# Substitutions in a nanobody against UPF0102 protein OO016_04365

The target is the Flavobacteriaceae UPF0102 protein OO016_04365.

Target sequence: MGDSYLLGKRGEDAAAKFLQEIGYEIIGRNYRYMKAEIDLIARKGDTLAIVEVKTRTGTPLEKVLDAIHRRKIERLLQAADHFIVSNQLQVNARFDIIWITRDRKGFKLDHIENAFYHF

Starting nanobody, numbered sequentially along the chain: QLQLVESGGGLVQPGGSLRLSCEASGFTIINKLMYWYRQAPGKQRELVAIIFSPGFIFYADSVKGRFTISRDNAKNTVYLQMNSLRPEDTAIYYCAKPDDDVPLRKKYWGKGTPVTVSS

Predicted starting complex, target first:
């Protein structure tokens, strides 16, 4: 198990904790449908956040968004629609990215709401 | 050949309504992000609304509560219902989709449909 795997796992836990601290309830983790996997599904009121967690890559945001969008974003949204319909949720869904880097004192976290604006 | 054809624009008085249509050909709108943009003379194009599915819709703050985006999968068409129109809504309205492979660098655009709101 390499350092990147451990950073990824701790990054998802940090993202979940951050969302809970700002009022979201985590209602799904690693949700799979077809060939897509959603990292986190979080709810606050009638908003459903579909969250992609990215650990530090050392790359510009544009390159990170481009890599996500290559076939992945629409598959993630399809999986999210399946989750919403299957659980009969009445929500307004949003796609978010939580961008995490590790430093000596822990994780630095940037939350990008409505990231599909960039697609 | 991918095409997006907008229609439904015209001249309308303030407070009036218009319904724009964007008919897609060469691809299916199912499981695709579809966009409405607008461009007023001398201004940059600005995002108006996004639809992926009935549960995944976004509106720019300037149009929330007045505009409704929707789609008809059988007709492969995206709609923009524009109510309570104001002079500042005057623009050419464009339908768009991101490129499947290079979404940040390329969108497919329609030719646009002009909307004029004037007393």

All structures and changes in binding described here are predicted, not measured.

## K32Y

In the binder's CDR1 loop, K32 forms a salt bridge with target E74. Is the K32Y variant predicted to be a stronger binder than the start, or a weaker one?

A weaker one, with no reliable pose. Tyrosine cannot pair charges with the glutamate, which probably explains the loss.

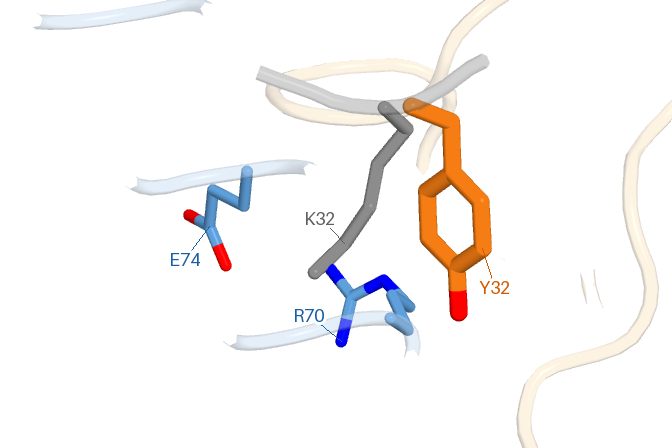
K32Y near target R70 and E74, with the old side chain gray, the new one orange and target residues blue. Dashes in these pictures mark polar contacts in a single prediction; the discussion ignores those that don't recur across predictions.

## L33T

Next door, binder L33 rests against target L77 and F116, and its backbone hydrogen-bonds to E74. Is L33T likely to make the binder stickier?

No, it is predicted to be far less sticky, and its placement becomes uncertain. Threonine may be too short and polar for this hydrophobic patch.

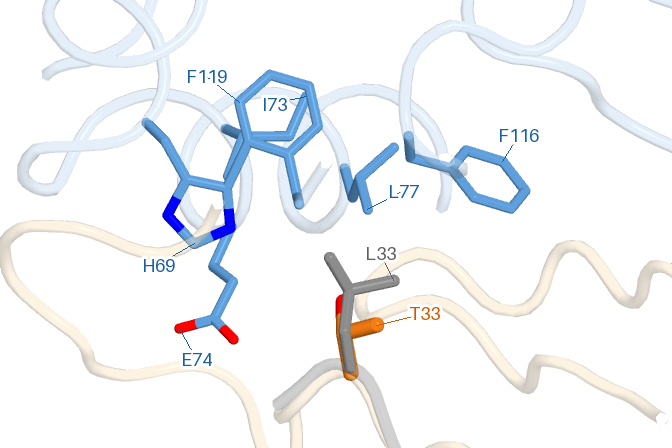
L33T, laid onto the earlier design's pose, near target E74, L77 and F116.

## F56I

In CDR2, F56 touches the target's I50, L77, A80, A93, R94 and F116. What happens to affinity when F56I is introduced?

Predicted affinity rises, and this variant becomes the running best. Isoleucine settles against target helix residues L77, A80, D81 and I84, while binder L104 gains contact with target I73. A compact, branched side chain seems to fit the helix better than a ring.

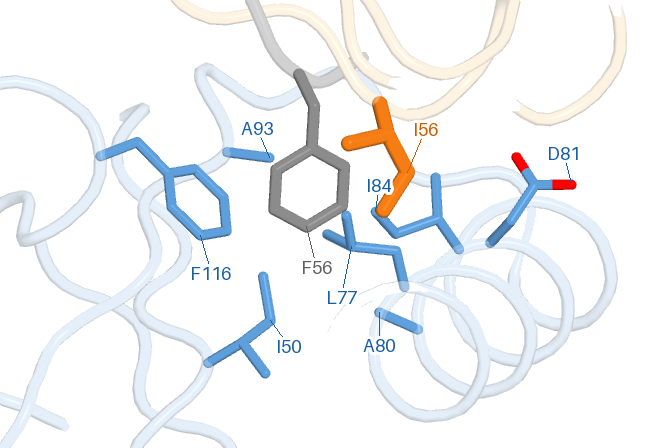
F56I among target L77, A80, D81 and I84.

## I56L

The binder's new I56 lies along that helix, and leucine is its isomer. With I56L, would the binder hold on more firmly?

No, far less firmly in the prediction, which yields no trustworthy pose. Leucine branches one carbon farther from the backbone, so shape probably matters here beyond hydrophobicity.

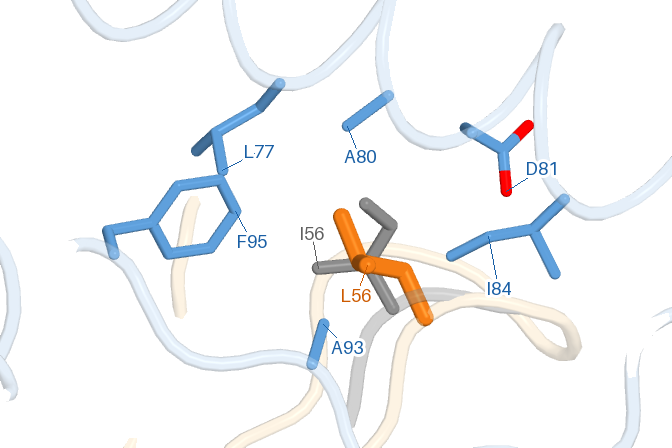
I56L near target L77, A80, D81 and I84.

## F52Q and S53K

In CDR2, F52 leans on target L77 and Q78, and S53 hydrogen-bonds to target D81. What do F52Q and S53K together do to the strength of the complex?

They weaken the modelled complex greatly, leaving its arrangement unclear. Losing the aromatic packing or crowding the serine's site could each be responsible.

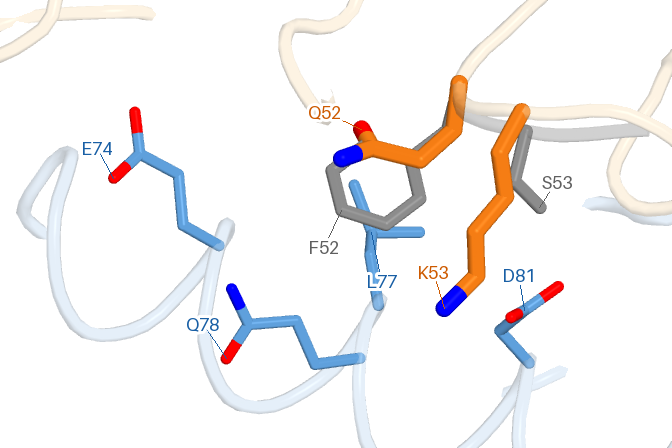
F52Q and S53K, laid onto the earlier design's pose, near target L77, Q78 and D81.

## F58D

F58 in CDR2 contacts target N92 and N114. Does F58D give a stronger binder than the running best, or a weaker one?

A weaker one, by prediction. Aspartate touches and hydrogen-bonds to target Y117 instead, and among other shifts, binder K97 approaches the like-charged target R70. The new bond may not repay the cost of partly burying a charge.

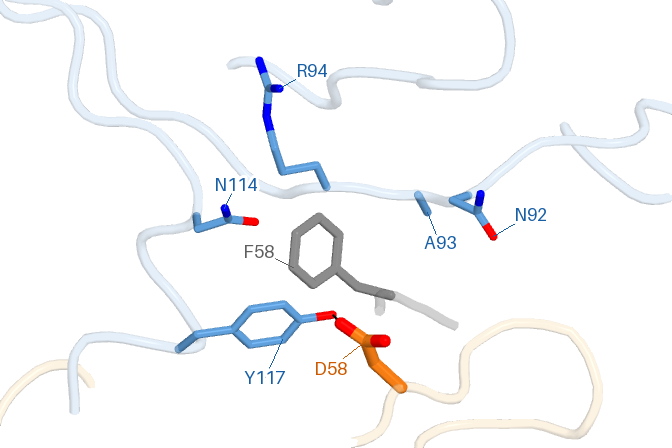
F58D near target N92, N114 and Y117.

## G55R and I57V

In CDR2, G55 only grazes target D81 and I84, while I57 shares a backbone hydrogen bond with target A93. Are G55R and I57V likely to make the binder stickier?

Yes, it is predicted to be stickier, and both substitutions are carried forward. R55 forms a salt bridge with target D81, lies against I84 and V85, and takes over the backbone bond to A93, which binder V57 now just brushes. Arginine's charge and long stem plausibly suit this acidic and hydrophobic surface, though neither substitution is tested alone.

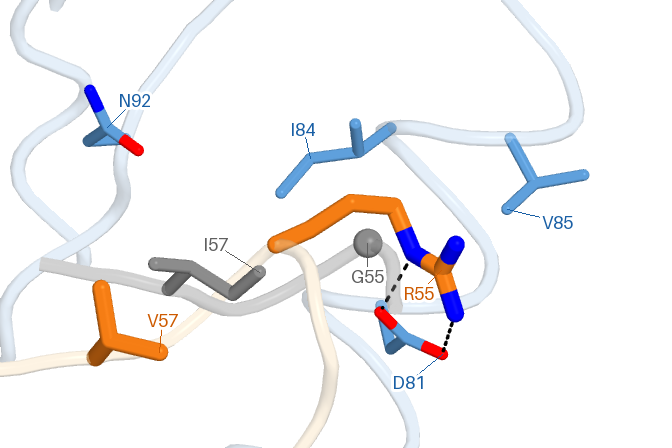
G55R and I57V near target D81, I84, V85 and N92.

## Y35R and I50F

Y35 in CDR1 lightly touches target F119, and the binder's I50 in CDR2 sits against target F116. What happens to affinity with Y35R and I50F?

Computed affinity falls. R35 hydrogen-bonds to the target backbone at F116 and F119, and F50 keeps the F116 contact. However, binder L33 loses its packing against target E74 and L77, and binder I56 loses target A93. The pair may disturb the surrounding fit.

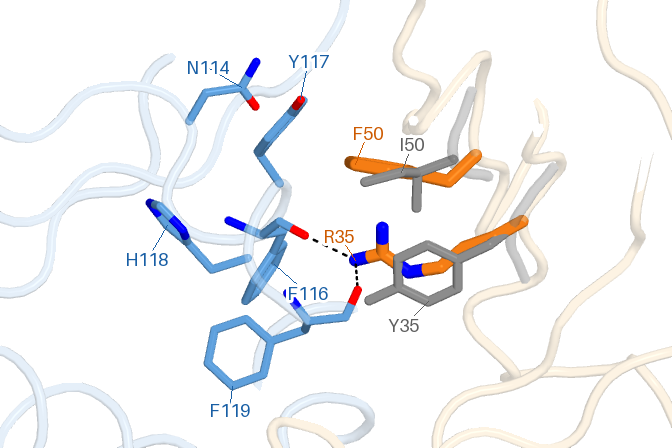
Y35R and I50F near target F116, Y117 and F119.

## F58N

Binder F58 now rests on target N114 and Y117. With F58N, would the binder grip more firmly?

No, about as firmly as before in the prediction, so F58 stays. Asparagine hydrogen-bonds to both residues, and binder V57 gains a backbone bond to target N92. Neutral polar contacts can apparently replace the ring where charged aspartate cannot.

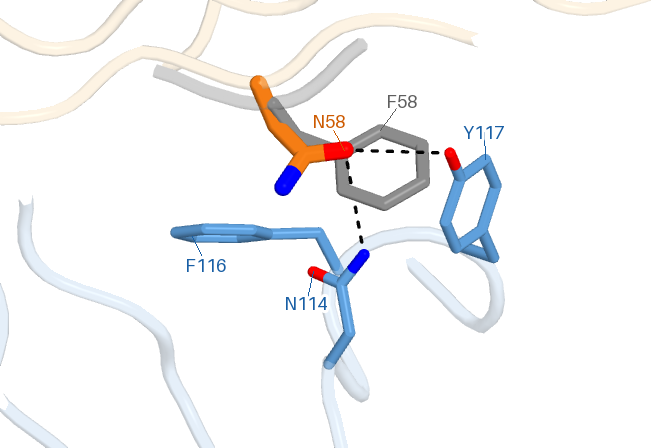
F58N near target N114, F116 and Y117.

## S53Q

Binder S53 still hydrogen-bonds to target D81. What does S53Q do to the strength of the complex?

It weakens the predicted complex sharply. Glutamine touches D81 without the hydrogen bond, and binder D100 loses a salt bridge to target R70. The longer side chain probably cannot place its donor where serine does.

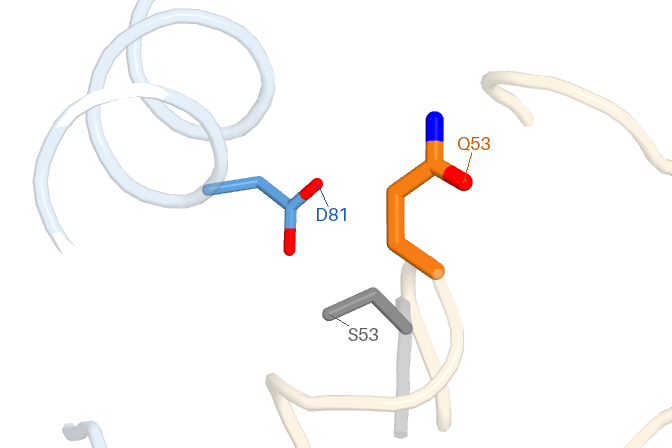
S53Q beside target D81.

## D99R

In CDR3, D99 makes only glancing contact with target R70. Is the D99R variant a stronger binder or a weaker one?

Neither; it is predicted to bind equivalently and is not kept. Arginine also just skims R70, suggesting that this position is too peripheral for charge to matter much.

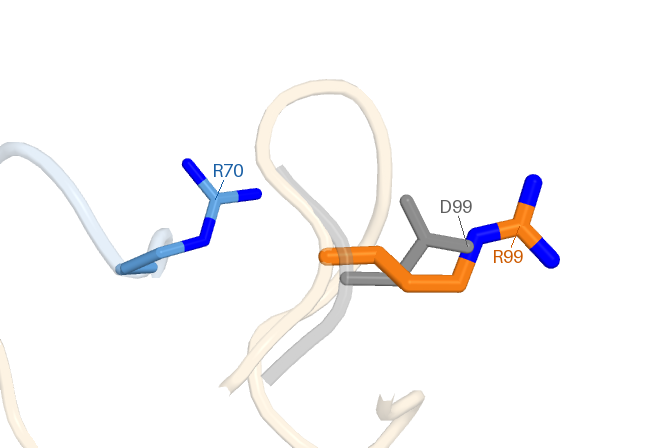
D99R near target R70.

## R105H

R105 in CDR3 forms a salt bridge with target D66 and touches H118 and F119. Is R105H likely to make the binder stickier?

No, predicted binding is about unchanged, and R105 stays. Histidine makes no lasting target contact, so the arginine's interactions seem dispensable.

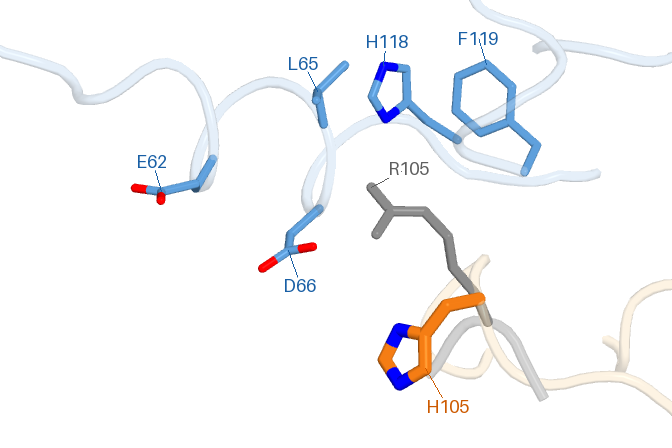
R105H near target E62, D66, H118 and F119.

## N31T

N31 in CDR1 lies against target Q78. What happens to affinity when N31T is introduced?

Computed affinity holds steady, and N31 remains. Threonine only brushes target E74 and Q78, so close packing here probably contributes little.

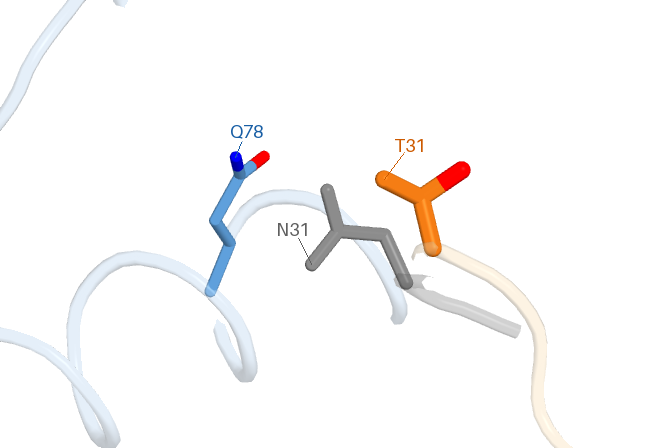
N31T beside target Q78.

## D99E

Binder D99 sits at the edge of contact with target R70. With the longer acid of D99E, would the binder hold on more firmly?

No, its expected hold is about the same, and D99 stays. Glutamate still hardly reaches R70. Salt bridges appear from binder D101 to target R71 and from binder R105 to target E62, without evident benefit.

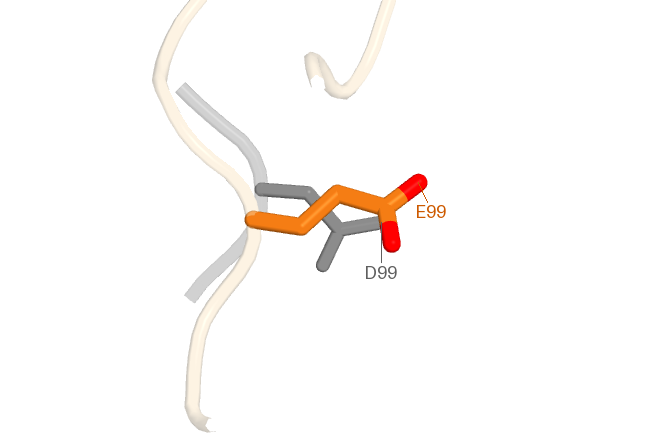
D99E, with no target residue close enough to be drawn.

## I56Y and D99E

Binder I56 now contacts target L77, D81, A93 and F116, while binder D99 grazes target R70. What do I56Y and D99E do to the strength of the complex?

They weaken the modelled complex greatly. E99 still only grazes R70, and D99E alone is neutral, which points to I56Y. Tyrosine trades target D81 for R94, and binder R55 loses both its salt bridge to D81 and its contact with target V85. The bulky ring may push its neighbor out of place.

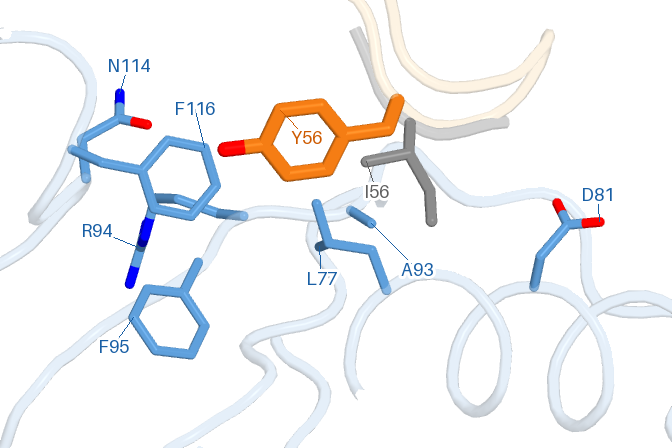
I56Y near target L77, D81, A93, R94 and F116.

## V102G

V102 in CDR3 has no consistent contact with the target. Is the V102G variant a stronger binder than the running best, or a weaker one?

A stronger one, by prediction, and it becomes the running best. The glycine backbone hydrogen-bonds to target H69, and binder R105 gains a salt bridge with target E62. Glycine's flexibility may let the loop settle closer.

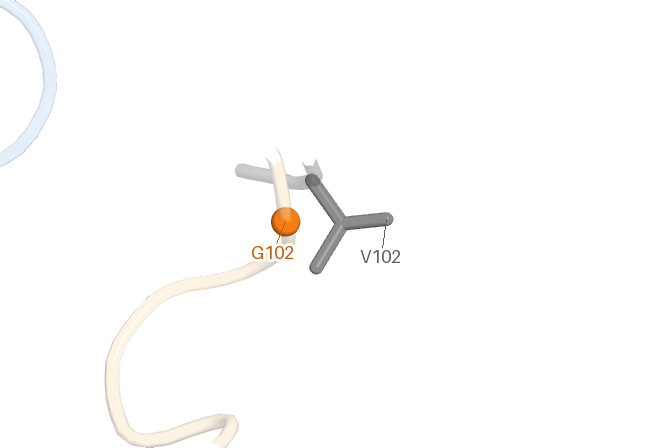
V102G, with no target residue near enough to show.

## S53D

The hydroxyl of binder S53 bonds to target D81. Is S53D likely to make the binder stickier?

No, it is predicted to be far less sticky. The hydrogen bond gives way to neighboring negative charges, and contacts shift in CDR1 and CDR3. Repulsion probably compounds the loss of the bond.

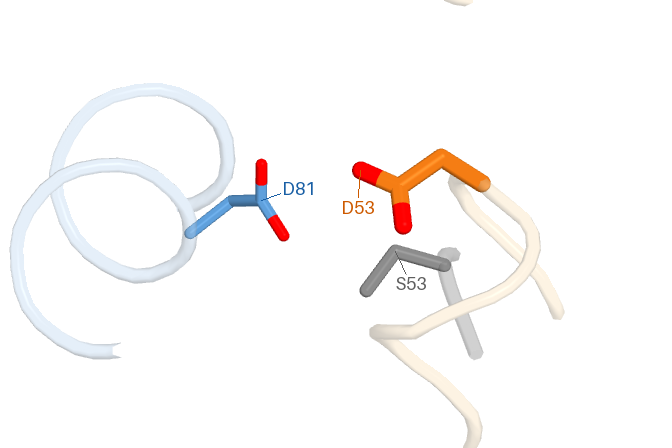
S53D beside target D81.

## L33K and D100G

Binder L33 nestles against target E74 and L77, with a backbone bond to E74, and D100 in CDR3 sits near that same acid. What happens to affinity with L33K and D100G?

Predicted affinity falls steeply, and no dependable pose emerges. A charge in leucine's hydrophobic site is a likely cause, in line with L33T, but D100G could contribute too.

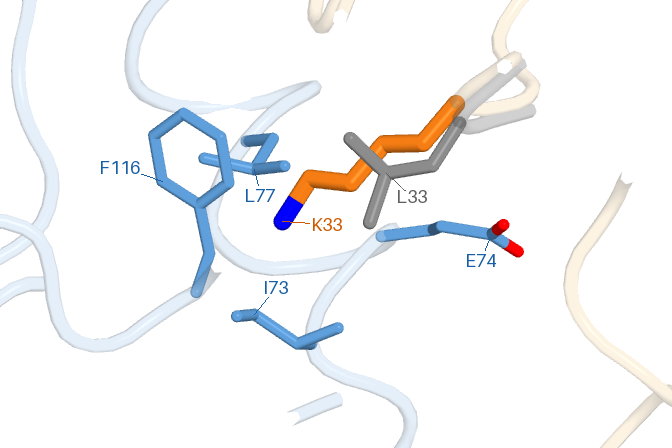
L33K, laid onto the earlier design's pose, near target I73, E74, L77 and F116.

## What this target wants from a binder

The best design overall carries G55R, F56I, I57V and V102G. It has a confidently modelled interface and is predicted to bind far better than the start.

Final sequence: QLQLVESGGGLVQPGGSLRLSCEASGFTIINKLMYWYRQAPGKQRELVAIIFSPRIVFYADSVKGRFTISRDNAKNTVYLQMNSLRPEDTAIYYCAKPDDDGPLRKKYWGKGTPVTVSS

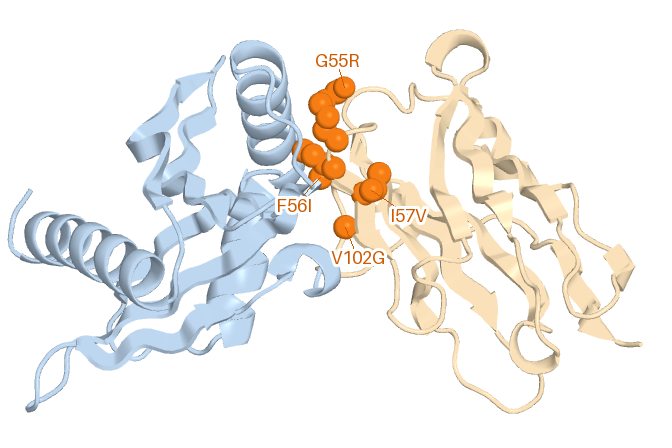
The whole final complex, with the target pale blue, the binder pale orange and side chains that differ from the start as orange spheres.

The predictions favor a hydrophobic center around target L77, built from binder L33, F52 and I56, although F52 is never changed alone. At position 56, isoleucine does better than phenylalanine and much better than leucine or, apparently, tyrosine.

Around that center, they favor partners for the target's acids: a positive K32 for E74 and a small hydrogen-bond donor, S53, for D81. Binder R55, introduced together with V57, also pairs with D81. In CDR3 they favor glycine at 102, whose backbone reaches target H69. Binder position 58 accepts phenylalanine or asparagine, while 31, 99 and 105 tolerate the substitutions tried.

The predictions argue against tyrosine at binder position 32, polar or charged residues at 33, longer or acidic ones at 53, aspartate at 58, and Y35R combined with I50F. An added hydrogen bond or salt bridge does not by itself ensure better predicted binding.